A Helical Minibinder against a Lasso Peptide Biosynthesis Protein from Vibrio

The target is a lasso peptide biosynthesis protein from Vibrio, possibly a single domain of it: MNENVIAKSMSELIIDKSWGGACYASTAMMHTILKLVGIDSDPCIGVVKCRNGDIFDHAWLEVNGKKYDVAIPFPMGSSKVSLFVNREGFMGAEDTPNFEYGINMDLDPEASFVAEKFTNIMDQSPFWYDGVDYWDVAEFVAEFHHIKSDKQKLEKAVEETQWKVVRKLA
The starting binder is a minibinder of 68 residues: PPQTPEDLRAFERNKAALQRMRARIEPYKEAKRLLKEILRTANLTFRQALELFGEVALIKRDEQRAAQ

Predicted starting complex, target first:
Amino acid sequence: MNENVIAKSMSELIIDKSWGGACYASTAMMHTILKLVGIDSDPCIGVVKCRNGDIFDHAWLEVNGKKYDVAIPFPMGSSKVSLFVNREGFMGAEDTPNFEYGINMDLDPEASFVAEKFTNIMDQSPFWYDGVDYWDVAEFVAEFHHIKSDKQKLEKAVEETQWKVVRKLA
Amino acid sequence: PPQTPEDLRAFERNKAALQRMRARIEPYKEAKRLLKEILRTANLTFRQALELFGEVALIKRDEQRAAQ
Repeated sequence: MNENVIAKSMSELIIDKSWGGACYASTAMMHTILKLVGIDSDPCIGVVKCRNGDIFDHAWLEVNGKKYDVAIPFPMGSSKVSLFVNREGFMGAEDTPNFEYGINMDLDPEASFVAEKFTNIMDQSPFWYDGVDYWDVAEFVAEFHHIKSDKQKLEKAVEETQWKVVRKLA
Repeated sequence: PPQTPEDLRAFERNKAALQRMRARIEPYKEAKRLLKEILRTANLTFRQALELFGEVALIKRDEQRAAQ
């Protein structure tokens, strides 16, 4: 099992659905699948600054000190952040050129709500498939990669998981 | 691996089989089980698999609405 294949599926999902603002859900789902198979990872939330001066609340995954961020190329709205990163985002990156993660700023209310409890985002439903929640999507992605799963196993795997709020002091 | 014409025909058959699950007694439960078997045995791209998941998601939605 390789975390890169899960990250690639998340990237393909984001692209296929034209899913802007996918950072919380895609990070949470990737972490959940990795936790199920016993791969350590840190789901992180923090404020990110792009080289162009844009500042936004964001989520990403860290696996063995490397960043996985497949949502960064697809911001909400008309942001030009996508000009500073490849469409695949960051997949096991030691450096994140053009982006500073976890700058010294408070999270906004939405990010704060997500950070309060890991399941806050997982219990939500995607806009593009009515009727399912992100547990269902994670279960599907796991099964596509031949990882036997069900919602109860996924929930159990992450029952102790907490978001890591990253805020570098000035 | 690269897909063959048979893989594409299998995808269409599997999609139709999932669509027929709407007539079952427990449509979502049965469709979900079939989807997992298809994912285990068929040679699918992620995009094809996601399309099949969409069929199951519609069944779940319809089952939820019928229970309201």

Structures and binding effects alike are computed by a model; nothing here is measured. The site on the target joins a hydrophobic surface (L13, V132, V137, F140, F144) to many acidic residues (D16, D130, D136, E139, E143), with K17 a rare positive charge and Y129 at one edge. The binder meets it with two helices. On helix 2, K32 and K36 form salt bridges with the target's acids and L39 packs against F140 and F144. On helix 3, F46, L50 and F53 cover the hydrophobic surface, while R47, K60 and R65 pair with D16, D136 and D130. All mutations are in the binder, and each trial starts from the running best.

1. In comparison to the running best, the binder carrying R47K + A57G + K60A shows a predicted loss of affinity for the target. On helix 3, K47 keeps the salt bridge with D16, but G57 gives up its packing on Y129, and A60 exchanges V132 and the D136 salt bridge for contact with G131. The smaller side chains at 57 and 60 probably leave the surface less well covered. The starting binder remains the running best.

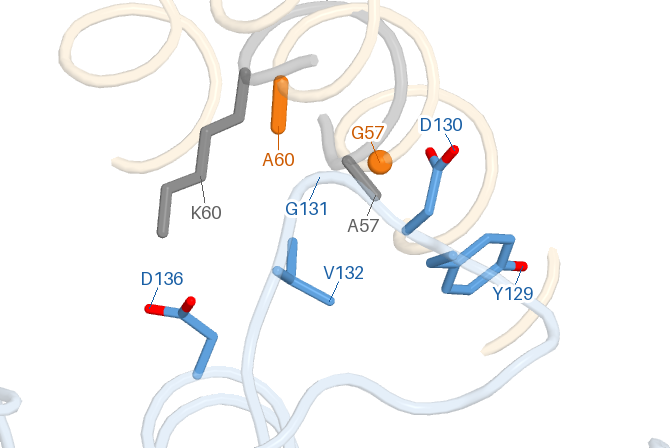
Close-up of K60A and A57G near the target's Y129, D130, G131, V132 and D136, with old side chains gray, new ones orange and target residues blue. The close-ups each come from a single predicted structure, whose polar contacts are dashed; the discussion ignores those that don't recur across predictions.

2. Here K36E + L50F + F53I lowers predicted binding by a wide margin. K36, on helix 2, had bridged the target's E139 and E143; E36 sits close to both with the same charge. On helix 3, F50 shifts from D16 and F140 towards W128, Y129 and V137, and I53 keeps only Y129 and F140. Charge repulsion at 36 is a likely contributor, though the three mutations are not separated. None is kept.

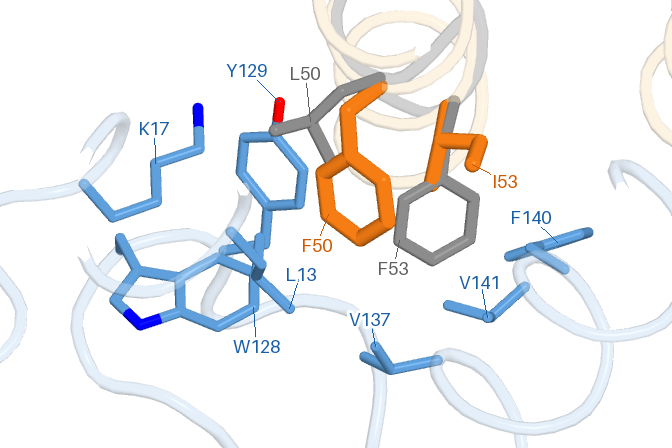
Close-up of L50F and F53I near the target's L13, K17, W128, Y129, V137, F140 and V141.

3. I'd call K32Y + G54I + R61H a loser for binding the target, as the model predicts it. Y32 replaces a salt bridge with E139 by packing there and a side-chain hydrogen bond to the backbone of F140. I54 packs on W128, and H61 moves from D130 to Y129 while keeping G131. Unchanged R65 also loses its salt bridge with D130. Weaker charge pairing with the acidic target may explain the result. The running best is unchanged.

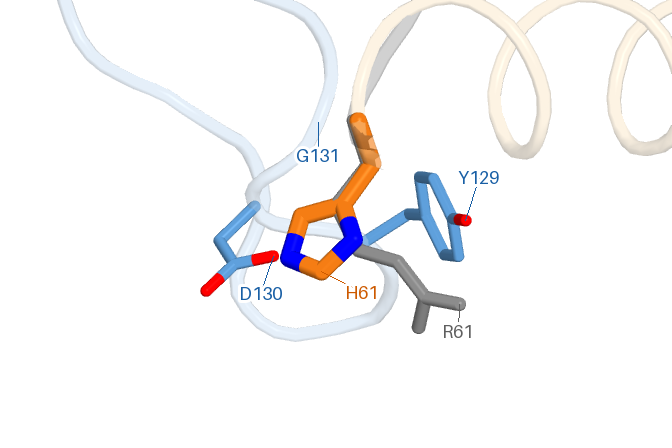
Close-up of R61H near the target's Y129, D130 and G131.

4. Our model estimated that G54I + K60L + R65Y strongly diminished binding. All three positions lie on helix 3. I54 again packs on W128, L60 loses both V132 and the salt bridge with D136, and Y65 finds no lasting contact where R65 had paired with D130. Removing two positive charges beside acidic residues is the probable cost. The starting binder still stands.

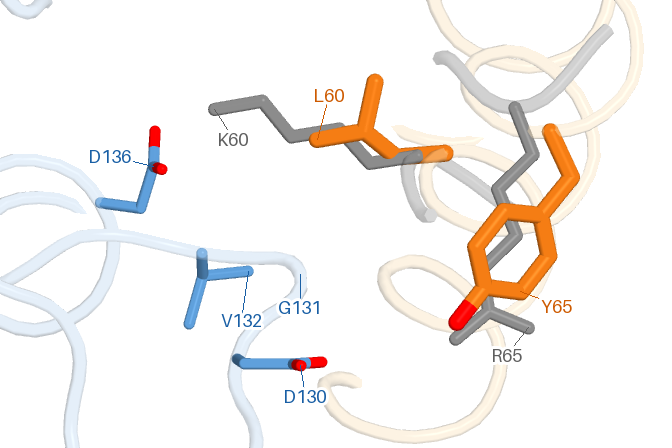
Close-up of K60L and R65Y near the target's D130, G131, V132 and D136.

5. In comparison to the running best, the binder carrying F46Q + A57W + Q64Y shows a large predicted loss of affinity for the target. Q46 gains hydrogen bonds to S9 but abandons E12, L13 and F140. W57 spreads over Y129, V132, D136, V137 and F140, and Y64 packs on G131, so added contact does not rescue the design. A polar amide probably suits the hydrophobic surface under position 46 poorly. The set is dropped.

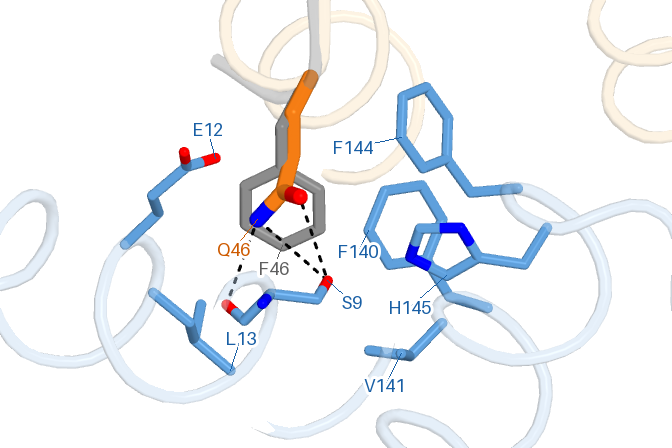
Close-up of F46Q near the target's S9, E12, L13, F140, V141, F144 and H145.

6. Here E51R + G54E + K60R raises predicted binding clearly. On helix 3, E51 and G54 had hardly met the target. Now R51 forms a salt bridge with D16, and E54 forms one with K17 and a hydrogen bond to Y129, although each also lies near a like charge. R60 gives up the D136 salt bridge and only grazes G131. The new charge pairs at 51 and 54 plausibly outweigh that loss. All three mutations carry forward in the new running best.

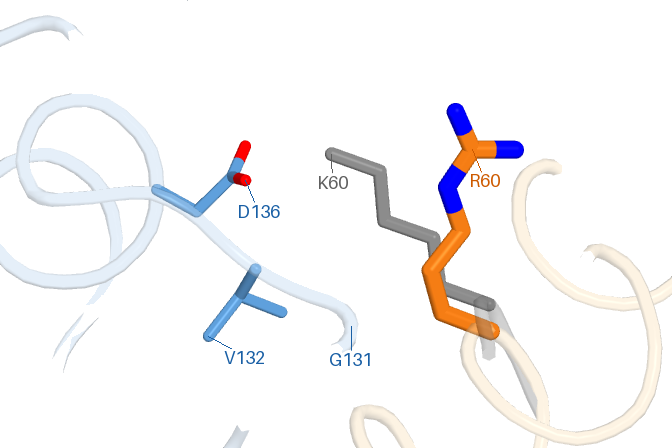
Close-up of K60R near the target's G131, V132 and D136.

7. I'd call L35I + F53I + E54F a clear loser for binding the target, with a large predicted drop. On helix 2, I35 gains packing on F140. On helix 3, I53 loses V132 and V137, and F54 keeps Y129 but not the salt bridge with K17. The smaller I53 probably covers less of the hydrophobic surface, while F54 cannot pair with a lysine's charge. The binder from trial 6 stays in place.

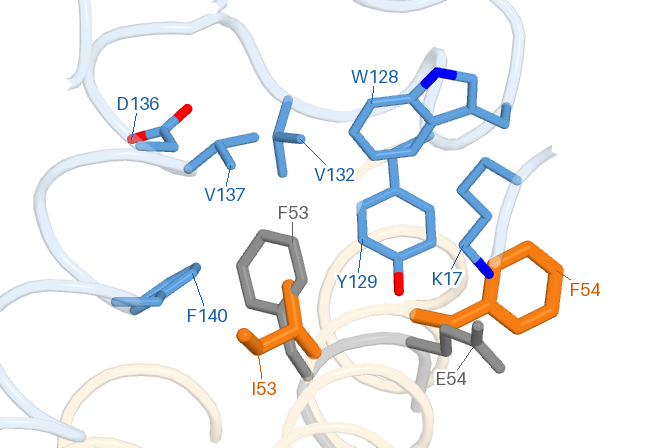
Close-up of F53I and E54F near the target's K17, W128, Y129, V132, D136, V137 and F140.

8. Our model estimated that I25G + L34R + Q64R boosted binding, a plain improvement. G25, in a loop, and R34, on helix 2, have no lasting contact with the target, just like the residues they replace. R64, on helix 3, merely grazes G131. Nearby, R60 now packs on V132 and R61 on G131. These small changes do not really explain the gain. All three mutations join the running best.

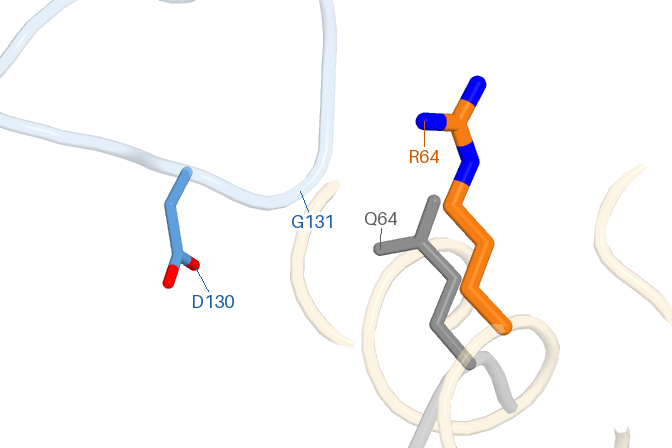
Close-up of Q64R near the target's D130 and G131.

9. In comparison to the running best, the binder carrying K36R + F46Y + L50F shows a predicted loss of affinity for the target. R36 keeps the salt bridges with E139 and E143. Y46 gives up L13 and V141, and its backbone-directed hydrogen bond to S9 is new. F50 leaves D16 for K17 and W128. The larger ring at 50 may fit less well than leucine, but the trial does not isolate it. Nothing carries forward.

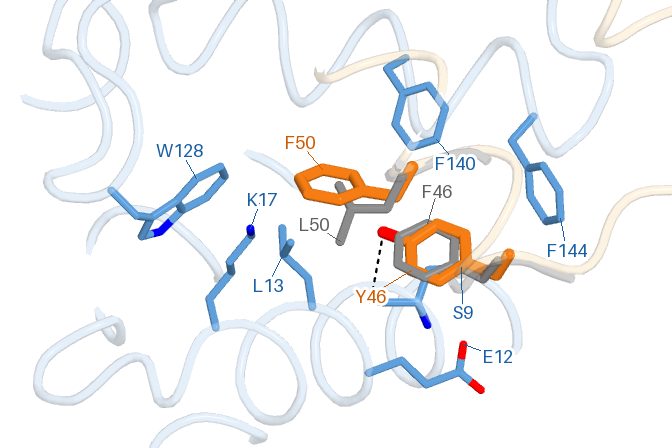
Close-up of F46Y and L50F near the target's S9, E12, L13, K17, W128, F140 and F144.

10. Here L39G + F46Q + R51F lowers predicted binding severely. G39, on helix 2, loses F140, E143 and F144. On helix 3, Q46 again trades L13 and F140 for hydrogen bonds to S9, and F51 makes no lasting contact where R51 had paired with D16. Losing hydrophobic bulk at both 39 and 46 is a likely cause. The running best keeps L39, F46 and R51.

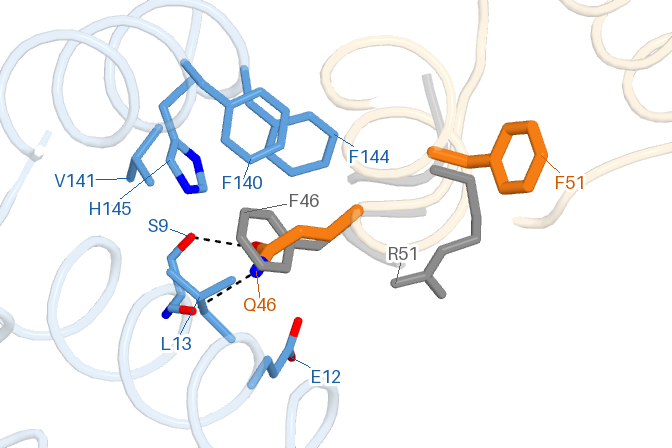
Close-up of F46Q and R51F near the target's S9, E12, L13, F140, V141, F144 and H145.

11. I'd call Y28N + K32L + L35K a loser for predicted binding to the target. All three positions are on helix 2. N28 loses a hydrogen bond to D136, and L32 loses the salt bridge with E139. K35 gains one with E143, while neighbouring K36 loses its own with E139. The new charge at 35 apparently does not repay these losses. The mutations are set aside.

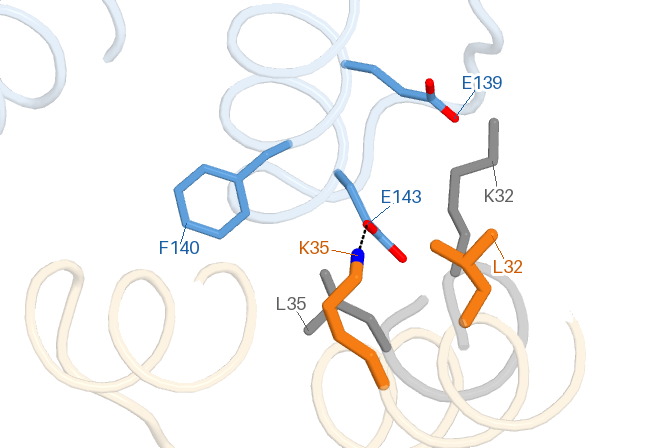
Close-up of L35K and K32L near the target's E139, F140 and E143.

12. Our model estimated that L50N + F53E + E54K diminished binding. On helix 3, N50 loses L13, E53 loses V132, D136 and V137, and K54 has no lasting contact where E54 had paired with K17. Elsewhere, K32 gains a salt bridge with D136. Polar and charged side chains at 50 and 53 probably suit the hydrophobic surface poorly. The binder from trial 8 stays ahead.

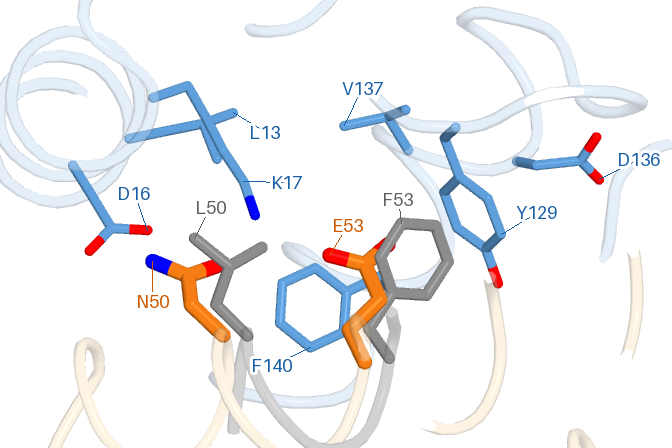
Close-up of L50N and F53E near the target's L13, D16, K17, Y129, D136, V137 and F140.

13. In comparison to the running best, the binder carrying R47Q + A49G + R60K shows essentially no predicted change in affinity for the target. Q47 loses the salt bridge with D16, and G49 mostly loses F140 and F144. K60 leaves G131 but regains the salt bridge with D136. That regained pair may offset the other losses, though the trial cannot show it. The running best keeps R47, A49 and R60.

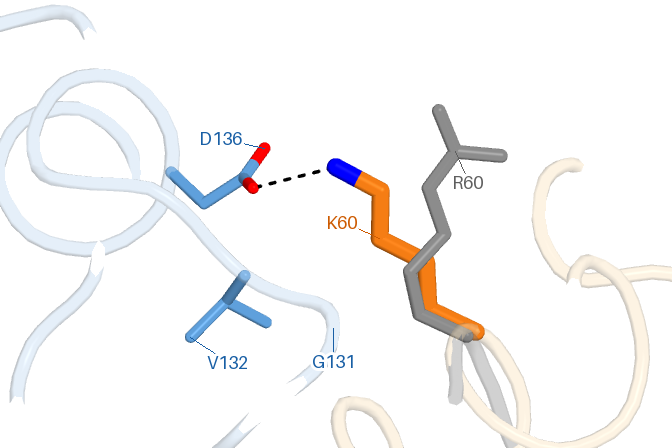
Close-up of R60K near the target's G131, V132 and D136.

14. Here F46H + R51F + A57I lowers predicted binding. H46 holds E12, L13 and F144 but loses S9, F140 and V141. F51 again forfeits the salt bridge with D16, while I57 touches the same Y129 and V132 as alanine did. The more polar ring at 46 and the missing charge at 51 are both plausible causes. No mutation is adopted.

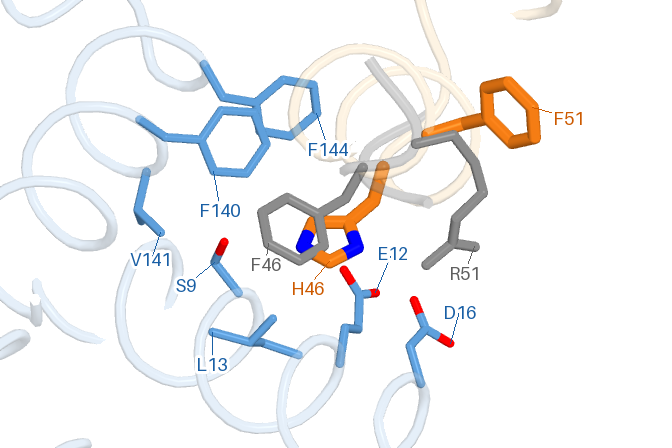
Close-up of F46H and R51F near the target's S9, E12, L13, D16, F140, V141 and F144.

15. I'd call F46Y + L50M + E54D about neutral for predicted binding to the target. Y46 loses L13 and V141 but gains a hydrogen bond to the backbone of S9. M50 keeps all of leucine's contacts, and D54 keeps the salt bridge with K17. Unchanged R47 loses its own with D16. Each replacement resembles the original in character, which may be why little changes. The running best is retained.

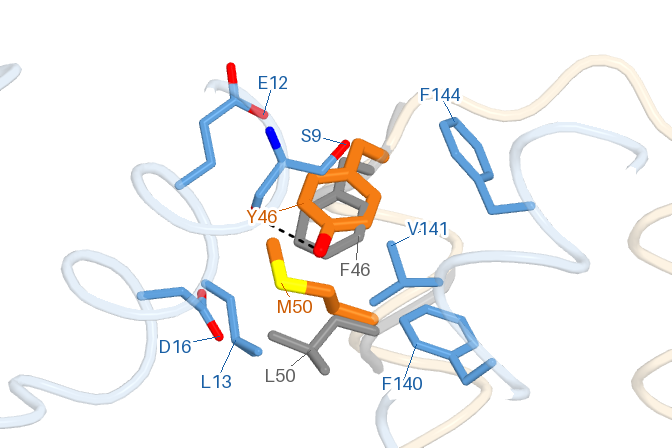
Close-up of F46Y and L50M near the target's S9, E12, L13, D16, F140, V141 and F144.

16. Our model estimated that F46V + A49S + R60S diminished binding. V46 reaches only E12 and F144, whereas S49 keeps alanine's contacts with F140 and F144. S60 holds G131, partly through a hydrogen bond to its backbone, but loses V132. Valine is probably too small to replace phenylalanine at 46. The running best is again unaltered.

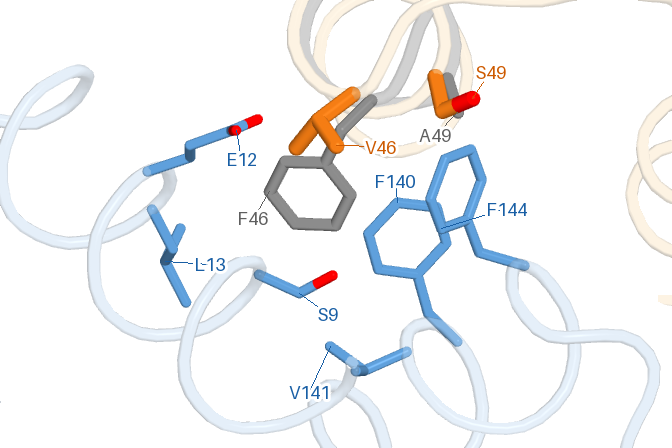
Close-up of F46V and A49S near the target's S9, E12, L13, F140, V141 and F144.

17. In comparison to the running best, the binder carrying A49V + E54Q + R61H shows a predicted loss of affinity for the target. V49 loses F140, Q54 packs on Y129 without the salt bridge to K17, and H61 barely reaches D130 and G131. On helix 2, L39 loses F140 and F144. Neutral glutamine cannot replace glutamate's charge, a likely part of the cost. The mutations are not kept.

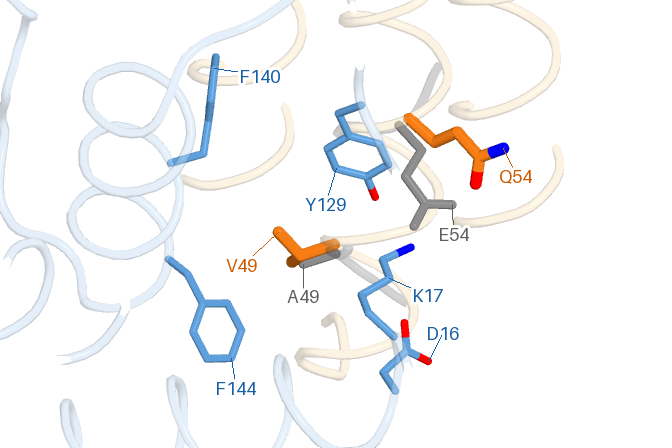
Close-up of E54Q and A49V near the target's D16, K17, Y129, F140 and F144.

The best design overall is therefore the binder from trial 8, which carries E51R + G54E + K60R + I25G + L34R + Q64R. Its predicted binding is far better than that of the starting binder, and the model is confident of its interface: PPQTPEDLRAFERNKAALQRMRARGEPYKEAKRRLKEILRTANLTFRQALRLFEEVALIRRDERRAAQ

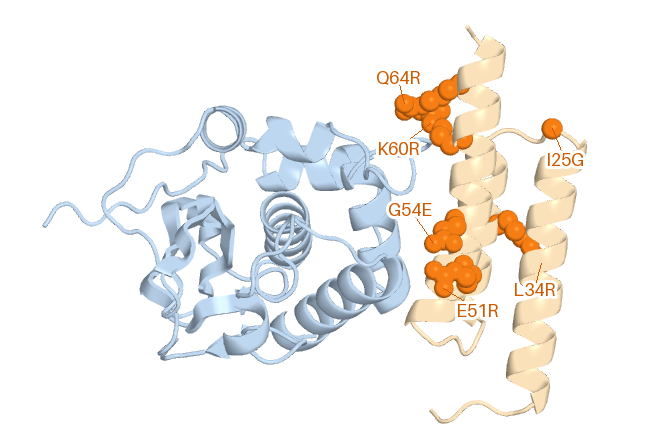
The whole final complex, target pale blue and binder pale orange, with the side chains that differ from the start as orange spheres.

What this target wants from a binder can be read only with care, because every trial combines three mutations. The predictions favor a hydrophobic core on helix 3, facing L13, F140 and F144. Position 46 favors phenylalanine: glutamine, histidine and valine appear only in losing sets, while tyrosine appears in one losing and one neutral set. Position 50 favors leucine, with methionine tolerated, and 53 favors phenylalanine over isoleucine or glutamate. On helix 2, L39 seems worth keeping.

Around this core, the predictions favor charges opposite to the target's. Lysine suits 32 and 36, facing E139 and E143, and arginine at 36 keeps the salt bridges. Arginine suits 51, facing D16, and an acid suits 54, facing K17. Position 60 favors lysine or arginine over alanine, leucine or serine, even though arginine lacks the salt bridge with D136. Position 57 favors alanine, since glycine, tryptophan and isoleucine all occur in losing sets.

The choices to avoid are an acid at 36, polar side chains in the core and uncharged ones at 51 or 54. The benefit of trial 8 remains unexplained by contacts, so it supports no firm rule about 25, 34 or 64.